The target is methylated-DNA--protein-cysteine methyltransferase from Pseudomonadota, a DNA repair protein. The site of interest combines helical surface, neighbouring loops and a stretch near the end of the chain.

Target sequence: MTTAARHGLIDTRFGPVAAWLDARGALLRLLFNPTPEQLAAHACPRDDAALAEVARQLAEYQAGDRQTFDMPLAPQGTPFQQKVWAALREIPYGRTVSYGELALALDCPDGARAVGRANATNPIALIVPCHRVLGADGSLTGYAGGLPLKAALLRFELERSAPPGLFGG

The binder is a nanobody, which starts as: QVQLQESGGGLVQAGGSLRLSCAASGNTKYINEMGWYRQAPGKEREFVAGIRSGRTYYADSVKGRFTISRDNAKNTVYLQMNSLKPEDTAVYYCAALGWRTNEQYWGQGTQVTVSS

Predicted complex (target, then binder):
């Protein structure tokens, strides 16, 4: 069982972030704009210094100097959730996929709804990039930090990436 | 590895229509972007039309005349070309992109010739 040993608060241009580490320093959870209920649900000692590496990589990301994150992650979930979250980490910076496309990559071609539910339970926002998944029509559909934040993250990444893929837009 | 096979090219008179097909085979589960480029003699290869995650995109020179569509069950993309003009004469290349690694795949091309 992986229990949070410490947490910290980090200011970003996208709003405040709370992050939780296990005893080994692996990242368990990262939430934008944490509510008091979320902080209470994952209560543990606050130690912002323990989050220094997470804070450094977030600072590099928001400066446009980092596109991928390199830190130990320990998200807790079912085997299916873990499979979906692992697949999310394969979506490159500045790129999006649909829920159906992600389901196909997971060998679950009819599983777009189940993938969407697993995506919504992602405990580690941004670093496990659930914001990069869209509806088939390109709609944002949902995001734990709200649709304005999802749009801001996607716009931020698009503006700072080489044109991905075979054509603009 | 993914392979792309174009078909449907040929000779057609101006004002006519032609339908290109491109079938993808191999490990296609990461392919979420397919489309068409063309290259006329002495010119650079240019984008024609594409489909990404269910959305379609067109070069300005073909909007309203060309329609791209995809049959996901067959992993095949189609380009319906209407109201063809001599300036549409080119080799048409099918292209695909895998989202996981941004790998690009290209077909061998099919000739489209539009005569006056």
């Amino acid at each position: 069982m992986t229990t949070a040993a410490r947490h910290g608060l980090i200011d970003t241009r996208f709003g405040p972030v709370a992050a939780w580490l296990d005893a080994r320093g692996a990242l368990l959870r990262l939430l934008f704009n944490p509510t008091p209920e979320q902080l209470a649900a994952h209560a543990c000692p606050r130690d912002d210094a323990a989050l220094a590496e997470v804070a450094r990589q977030l600072a590099e990301y928001q400066a446009g100097d980092r596109q991928t994150f390199d830190m130990p992650l320990a998200p807790q979930g079912t085997p299916f959730q873990q499979k979906v979250w692992a697949a999310l980490r394969e979506i490159p910076y500045g790129r999006t996929v649909s829920y159906g496309e992600l389901a196909l990559a997971l060998d679950c071609p009819d599983g777009a709804r189940a993938v969407g539910r697993a995506n919504a339970t992602n405990p580690i926002a941004l670093i496990v990039p659930c914001h990069r998944v869209l509806g088939a029509d390109g709609s944002l559909t949902g995001y734990a930090g709200g649709l304005p934040l999802k749009a801001a993250l996607l716009r931020f990444e698009l503006e700072r990436s080489a044109p991905p893929g075979l054509f603009g837009g | 590895q993914v392979q792309l096979q174009e078909s449907g090219g040929g000779l057609v008179q101006a004002g006519g229509s032609l339908r290109l097909s491109c079938a993808a085979s191999g490990n296609t589960k990461y392919i979420n972007e397919m489309g068409w480029y063309r290259q006329a003699p002495g010119k650079e290869r240019e984008f024609v039309a594409g489909i990404r995650s269910g959305r379609t995109y067109y070069a300005d020179s073909v909007k309203g005349r060309f329609t791209i569509s995809r049959d996901n069950a067959k992993n095949t993309v189609y380009l319906q070309m209407n109201s063809l003009k001599p300036e549409d004469t080119a080799v048409y290349y099918c292209a695909a992109l895998g989202w996981r690694t941004n790998e690009q795949y290209w077909g061998q091309g099919t000739q489209v010739t539009v005569s006056s």

Numbering runs sequentially along each chain and follows no antibody scheme. All structures and binding effects here are inferred by computation, and none has been measured.

At the outset, the binder's CDR1 and CDR3 loops meet the helical patch around target E90, E101 and A105, while residues from all three CDRs and the framework surround target L166 and F167. Each step makes a change to the baseline, the best design so far.

## Step 1: N32V

Binder N32, in CDR1, hydrogen-bonds to target R95 and rests against E101. What is the predicted consequence of N32V for binding?

Binding is sharply reduced, and the model finds no reliable placement for the nanobody. Valine has no amide group, so it probably cannot satisfy these charged neighbours as asparagine does.

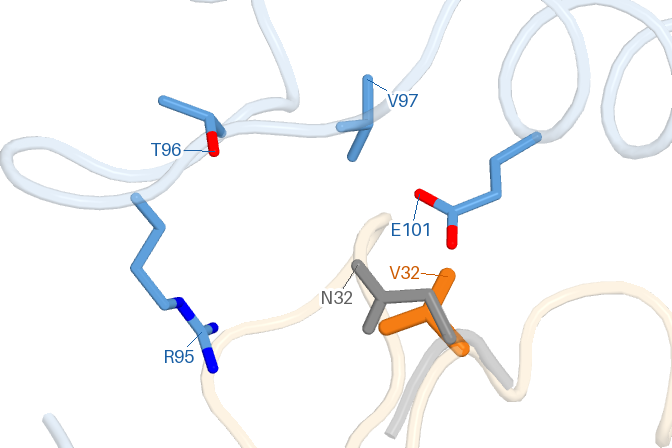
N32V, with the old side chain in gray, the new one in orange, and target R95, T96, V97 and E101 in blue. Each close-up shows one of several predicted models, with close polar atoms joined by dashes; the text counts only contacts that most of the models share.

## Step 2: M34I

Binder M34, also in CDR1, only grazes target F167. Is M34I an upgrade?

No, it is predicted to be more of a sidegrade, so the baseline stays. Isoleucine makes no lasting contact with the target, and binder W99 slips off target E90. This hydrophobic swap seems too peripheral to matter much.

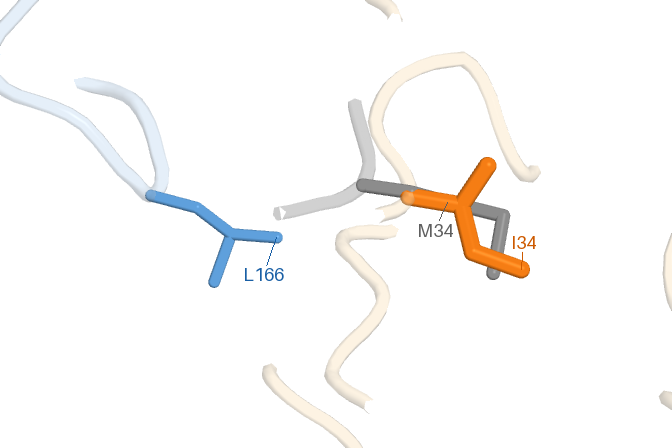
M34I, shown with target L166.

## Step 3: W99Q

In CDR3, binder W99 lies against target E90, I91, V97, L102 and A105. Is the W99Q version a better binder than the baseline?

No, it is predicted to be a far poorer one, with no trustworthy bound arrangement. A smaller, polar side chain presumably cannot cover this mostly hydrophobic patch as the indole ring does.

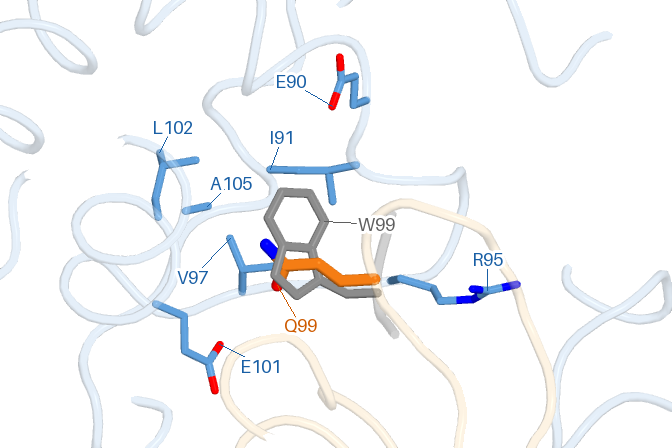
W99Q among target E90, I91, V97, L102 and A105.

## Step 4: A96Q

Binder A96, in CDR3, has only a glancing contact with target L166. Would A96Q bind better or worse than the baseline?

Neither: the prediction is about the same, and alanine stays. Glutamine hardly reaches L166 either. Elsewhere, binder N32 gains a hydrogen bond to the target T96 backbone, while binder E33 leaves target F167 and binder S53 loses its bond to target E101. These shifts may cancel out.

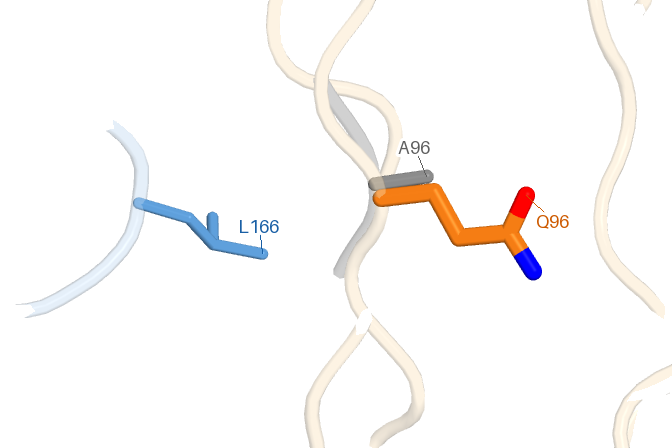
A96Q beside target L166.

## Step 5: N32Y

Return to binder N32, with its hydrogen bond to target R95 and its contact with E101. What does N32Y do to binding?

Predicted binding falls steeply, and no dependable complex emerges. Tyrosine can form hydrogen bonds, but at the end of a bulky ring. Taken with valine, this suggests that the position needs a side chain both compact and polar.

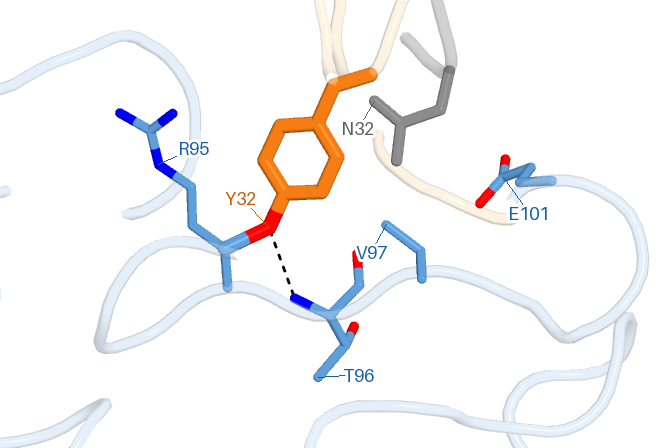
N32Y near target R95, T96, V97 and E101.

## Step 6: W99V

Binder W99 covers the patch around target I91, V97 and L102, and valine is also hydrophobic. Is W99V an upgrade?

No, it is a large predicted downgrade that leaves the docking uncertain. Hydrophobic character alone appears insufficient, as valine is probably too short to span the patch.

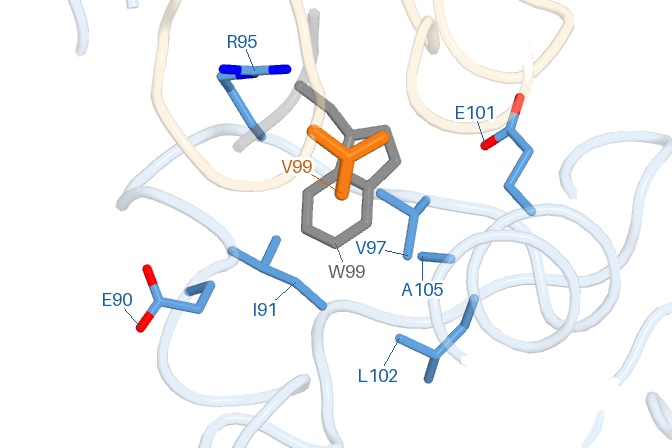
W99V facing target I91, V97, L102 and A105.

## Step 7: R100L

Binder R100, in CDR3, leans on target E90 and forms a salt bridge with it. Does R100L make a better binder than the baseline?

No, the model rates it much poorer and cannot settle on how it sits. Leucine offers nonpolar bulk but nothing to pair with a carboxylate, so the missing charge is a likely cause.

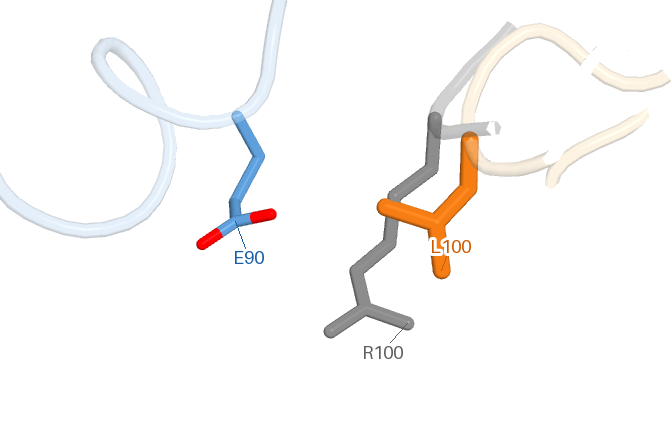
R100L beside target E90.

## Step 8: S53R

In CDR2, binder S53 hydrogen-bonds to target E101. Should we expect S53R to bind better or worse?

Neither, as it is computed to be about level with the baseline and is not kept. Arginine forms a salt bridge with target E101 and touches S98 and A136, while binder R55 gains a hydrogen bond to the target D137 backbone. The added contacts do not explain the flat result, though ordering a long, flexible side chain may offset them.

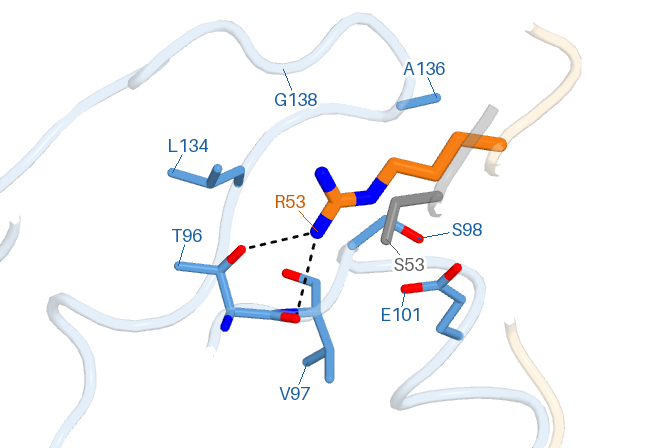
S53R with target S98, E101, A136 and nearby residues.

## Step 9: R100T

Consider again binder R100 and its salt bridge to target E90. How does R100T, which brings a small polar side chain, affect binding?

Modelled binding is greatly reduced, with no credible placement on the target. Neither threonine nor leucine substitutes for arginine, which points to a need for positive charge, long reach or both.

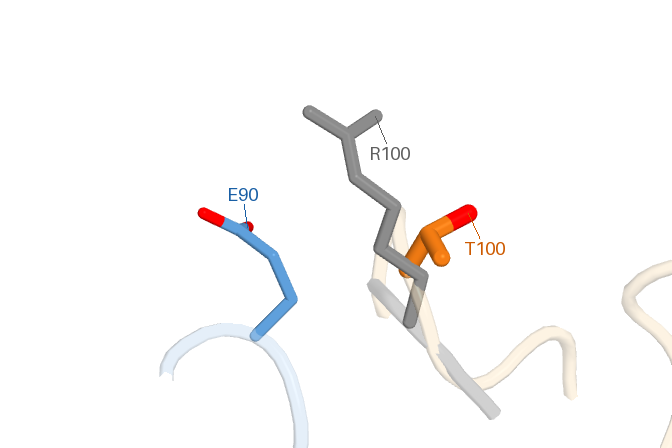
R100T next to target E90.

## Step 10: W99F

Binder W99 lays an aromatic surface on target I91, V97, L102 and A105, and phenylalanine is aromatic too. Is W99F an upgrade?

No, the prediction is a severe downgrade, and the bound geometry is unresolved. Aromaticity is apparently not enough. The greater area or particular shape of the indole may be what counts.

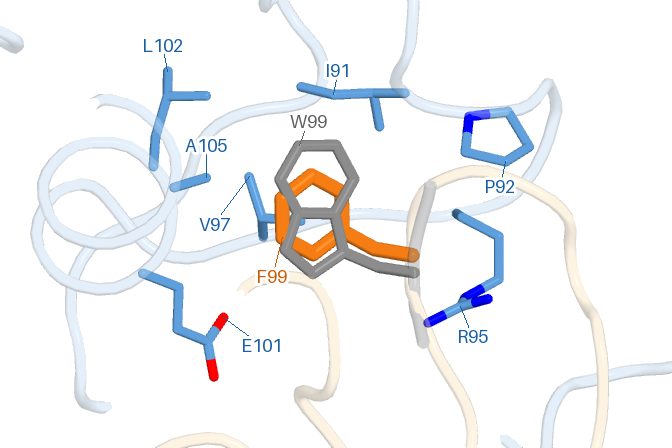
W99F amid target I91, P92, V97, L102 and A105.

## Step 11: N102W

Binder N102, in CDR3, lightly brushes target P92 and R95. Is the N102W version a better binder than the baseline?

No, it is expected to be poorer. Tryptophan does settle against both P92 and R95, so the contacts alone do not account for the loss. One possibility is that the large ring crowds a partly polar edge of the site.

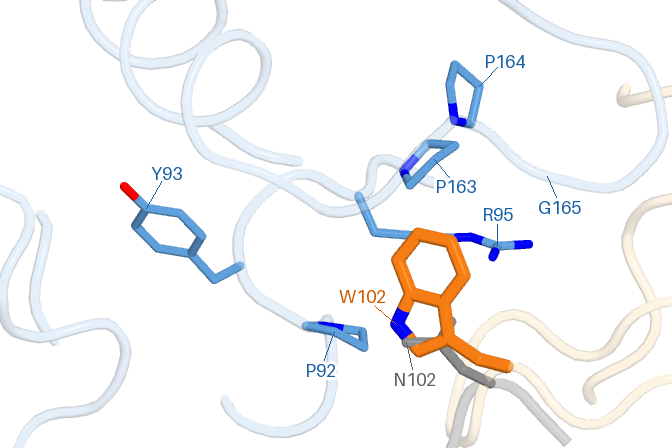
N102W with target P92, Y93, R95 and P163 to G165.

## Step 12: W99M

Methionine offers a long, flexible hydrophobic chain where binder W99 meets target I91, V97 and L102. Would W99M bind better or worse than the baseline?

Far worse, by prediction, and no convincing complex is found. Glutamine, valine, phenylalanine and methionine all fall well short, which suggests that this patch depends on tryptophan's broad, rigid ring system.

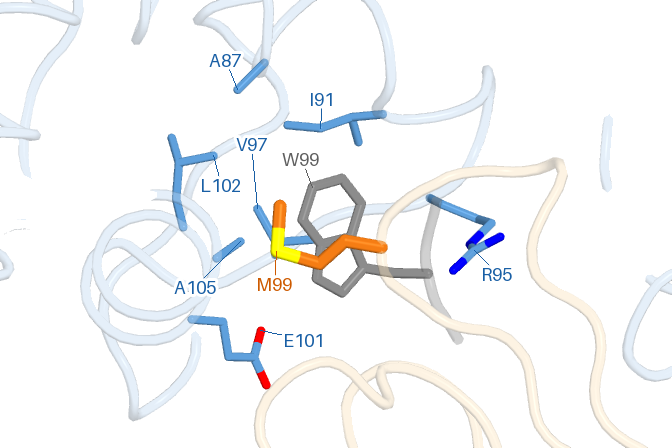
W99M near target A87, I91, V97, L102 and A105.

## Step 13: G54D

Binder G54, in CDR2, just skims target A136. What is the consequence of G54D for binding?

Predicted binding is enhanced, and this design becomes the baseline. Aspartate rests against A136, and binder R52 gains a hydrogen bond to the target T96 backbone. The new charge forms no salt bridge with the target, so the benefit may come from closer packing and a steadier loop once the flexible glycine is gone.

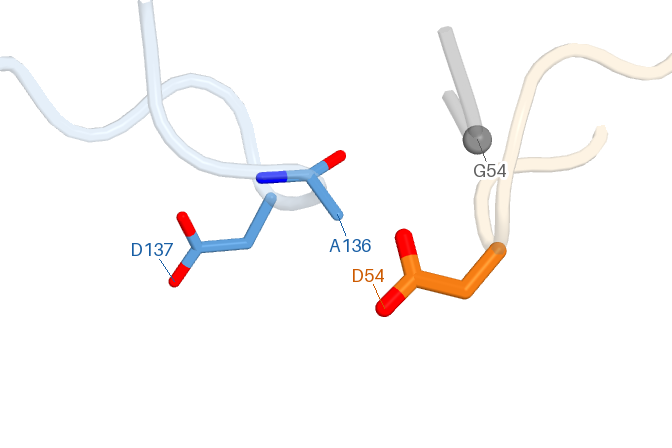
G54D beside target A136 and D137.

## Step 14: Q104I

In the baseline that now carries G54D, binder Q104 of CDR3 sits against target L166. Is Q104I an upgrade?

Yes, it is a predicted upgrade and is carried forward. Isoleucine keeps the L166 contact, and binder N102 closes in on target P92. Binder E33 loses its salt bridge to target R95, while binder L97 and W99 part from target G165 and E90, respectively. Giving the target's leucine a hydrophobic partner plausibly outweighs those losses.

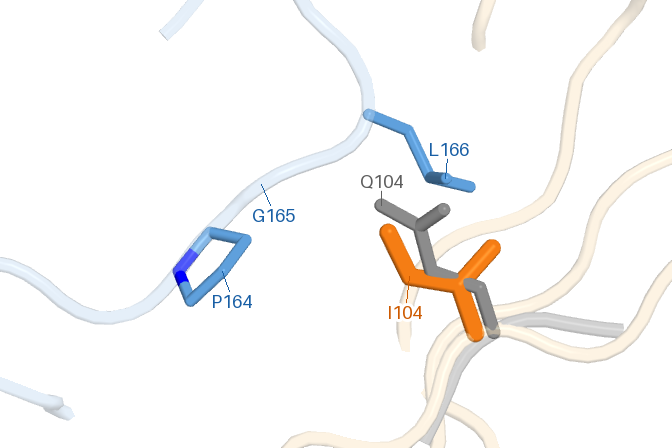
Q104I with target P164, G165 and L166.

## Step 15: I51Y

Binder I51, in CDR2, scarcely touches target F167. Does adding I51Y give a better binder than the G54D/Q104I baseline?

No, it gives a poorer one in the model. Tyrosine's contact with F167 is just as marginal. Binder S53 and D54 move against target A136, but binder R52 loses a salt bridge that it makes with target E101 in this baseline. The larger ring may push CDR2 into a less favorable position.

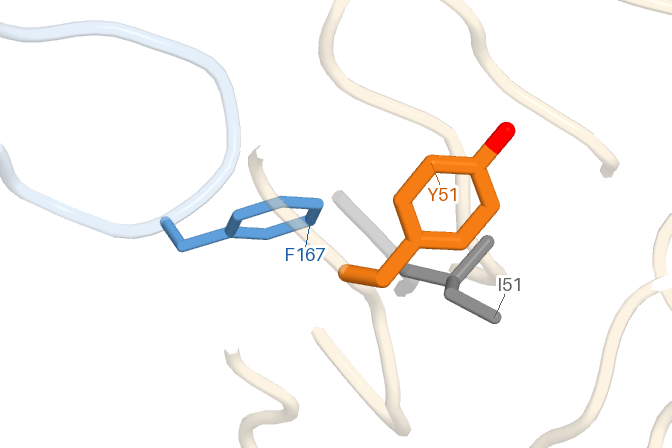
I51Y near target F167.

## Step 16: A95M

Binder A95, at the base of CDR3, nestles against target L166. Would A95M bind better or worse than the baseline?

Worse, according to the prediction. Methionine holds no steady contact with the target. Binder E33 loses its packing against target L166, binder Y37 its hydrogen bond to that residue's backbone, and binder F47 its contact with target F167. Binder N32 gains a bond to target R95 and binder E33 touches target G165, but binder R52 comes close to the like-charged R95. The extra bulk probably displaces the target's tail.

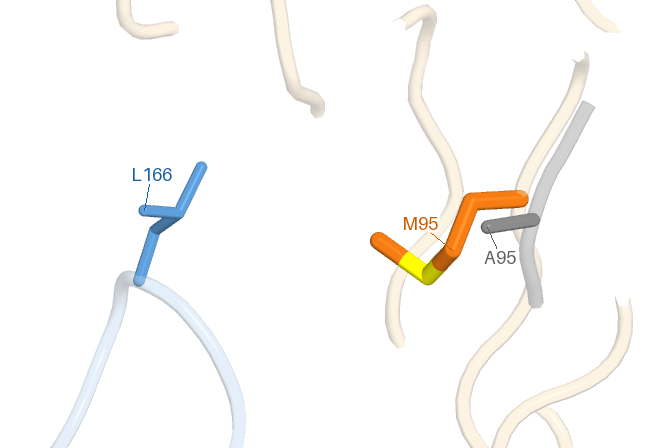
A95M beside target L166.

## The resulting design

The best design overall is G54D/Q104I. It is predicted to bind far better than the starting nanobody, with moderate confidence in the modelled interface.

Its sequence is: QVQLQESGGGLVQAGGSLRLSCAASGNTKYINEMGWYRQAPGKEREFVAGIRSDRTYYADSVKGRFTISRDNAKNTVYLQMNSLKPEDTAVYYCAALGWRTNEIYWGQGTQVTVSS

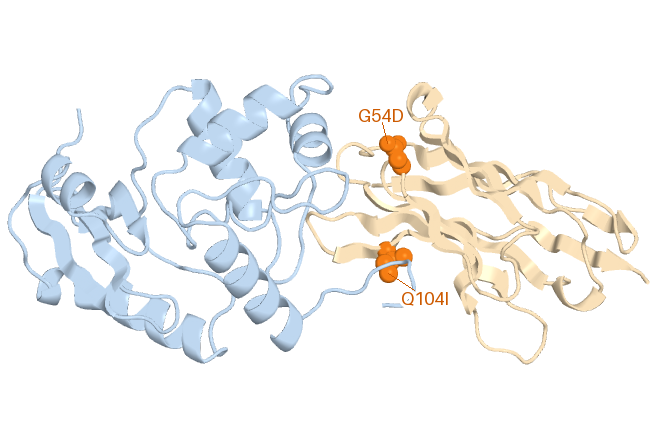
The whole complex, with the target in pale blue, the binder in pale orange and the G54D/Q104I side chains as orange spheres.

So what does this target want from a binder? On the helical surface, the predictions favor tryptophan at binder position 99 over target I91, V97, L102 and A105, arginine at 100 opposite target E90, and a compact, polar asparagine at 32 beside target E101. Binder K29 and Y30 extend this contact, with K29 pairing with target D107, though neither is varied here.

Around the target's tail, they favor a close hydrophobic fit. A small A95, along with L97 and I104, cradles target L166, whose backbone hydrogen-bonds to binder E33 and Y37. The binder's aromatic F47 and Y57 flank target F167.

In CDR2, they favor aspartate over glycine at 54, even though it keeps no steady target contact in the final model. The loop's polar links come from binder R52, to target T96 and E101, and binder R55, to target D137.

The predictions argue against shrinking W99, removing the charge of R100, making position 32 hydrophobic or bulky, and adding bulk at 51, 95 or 102. They also give no reason to chase contacts for their own sake, since arginine at 53 and tryptophan at 102 both touch more of the target without improving predicted binding.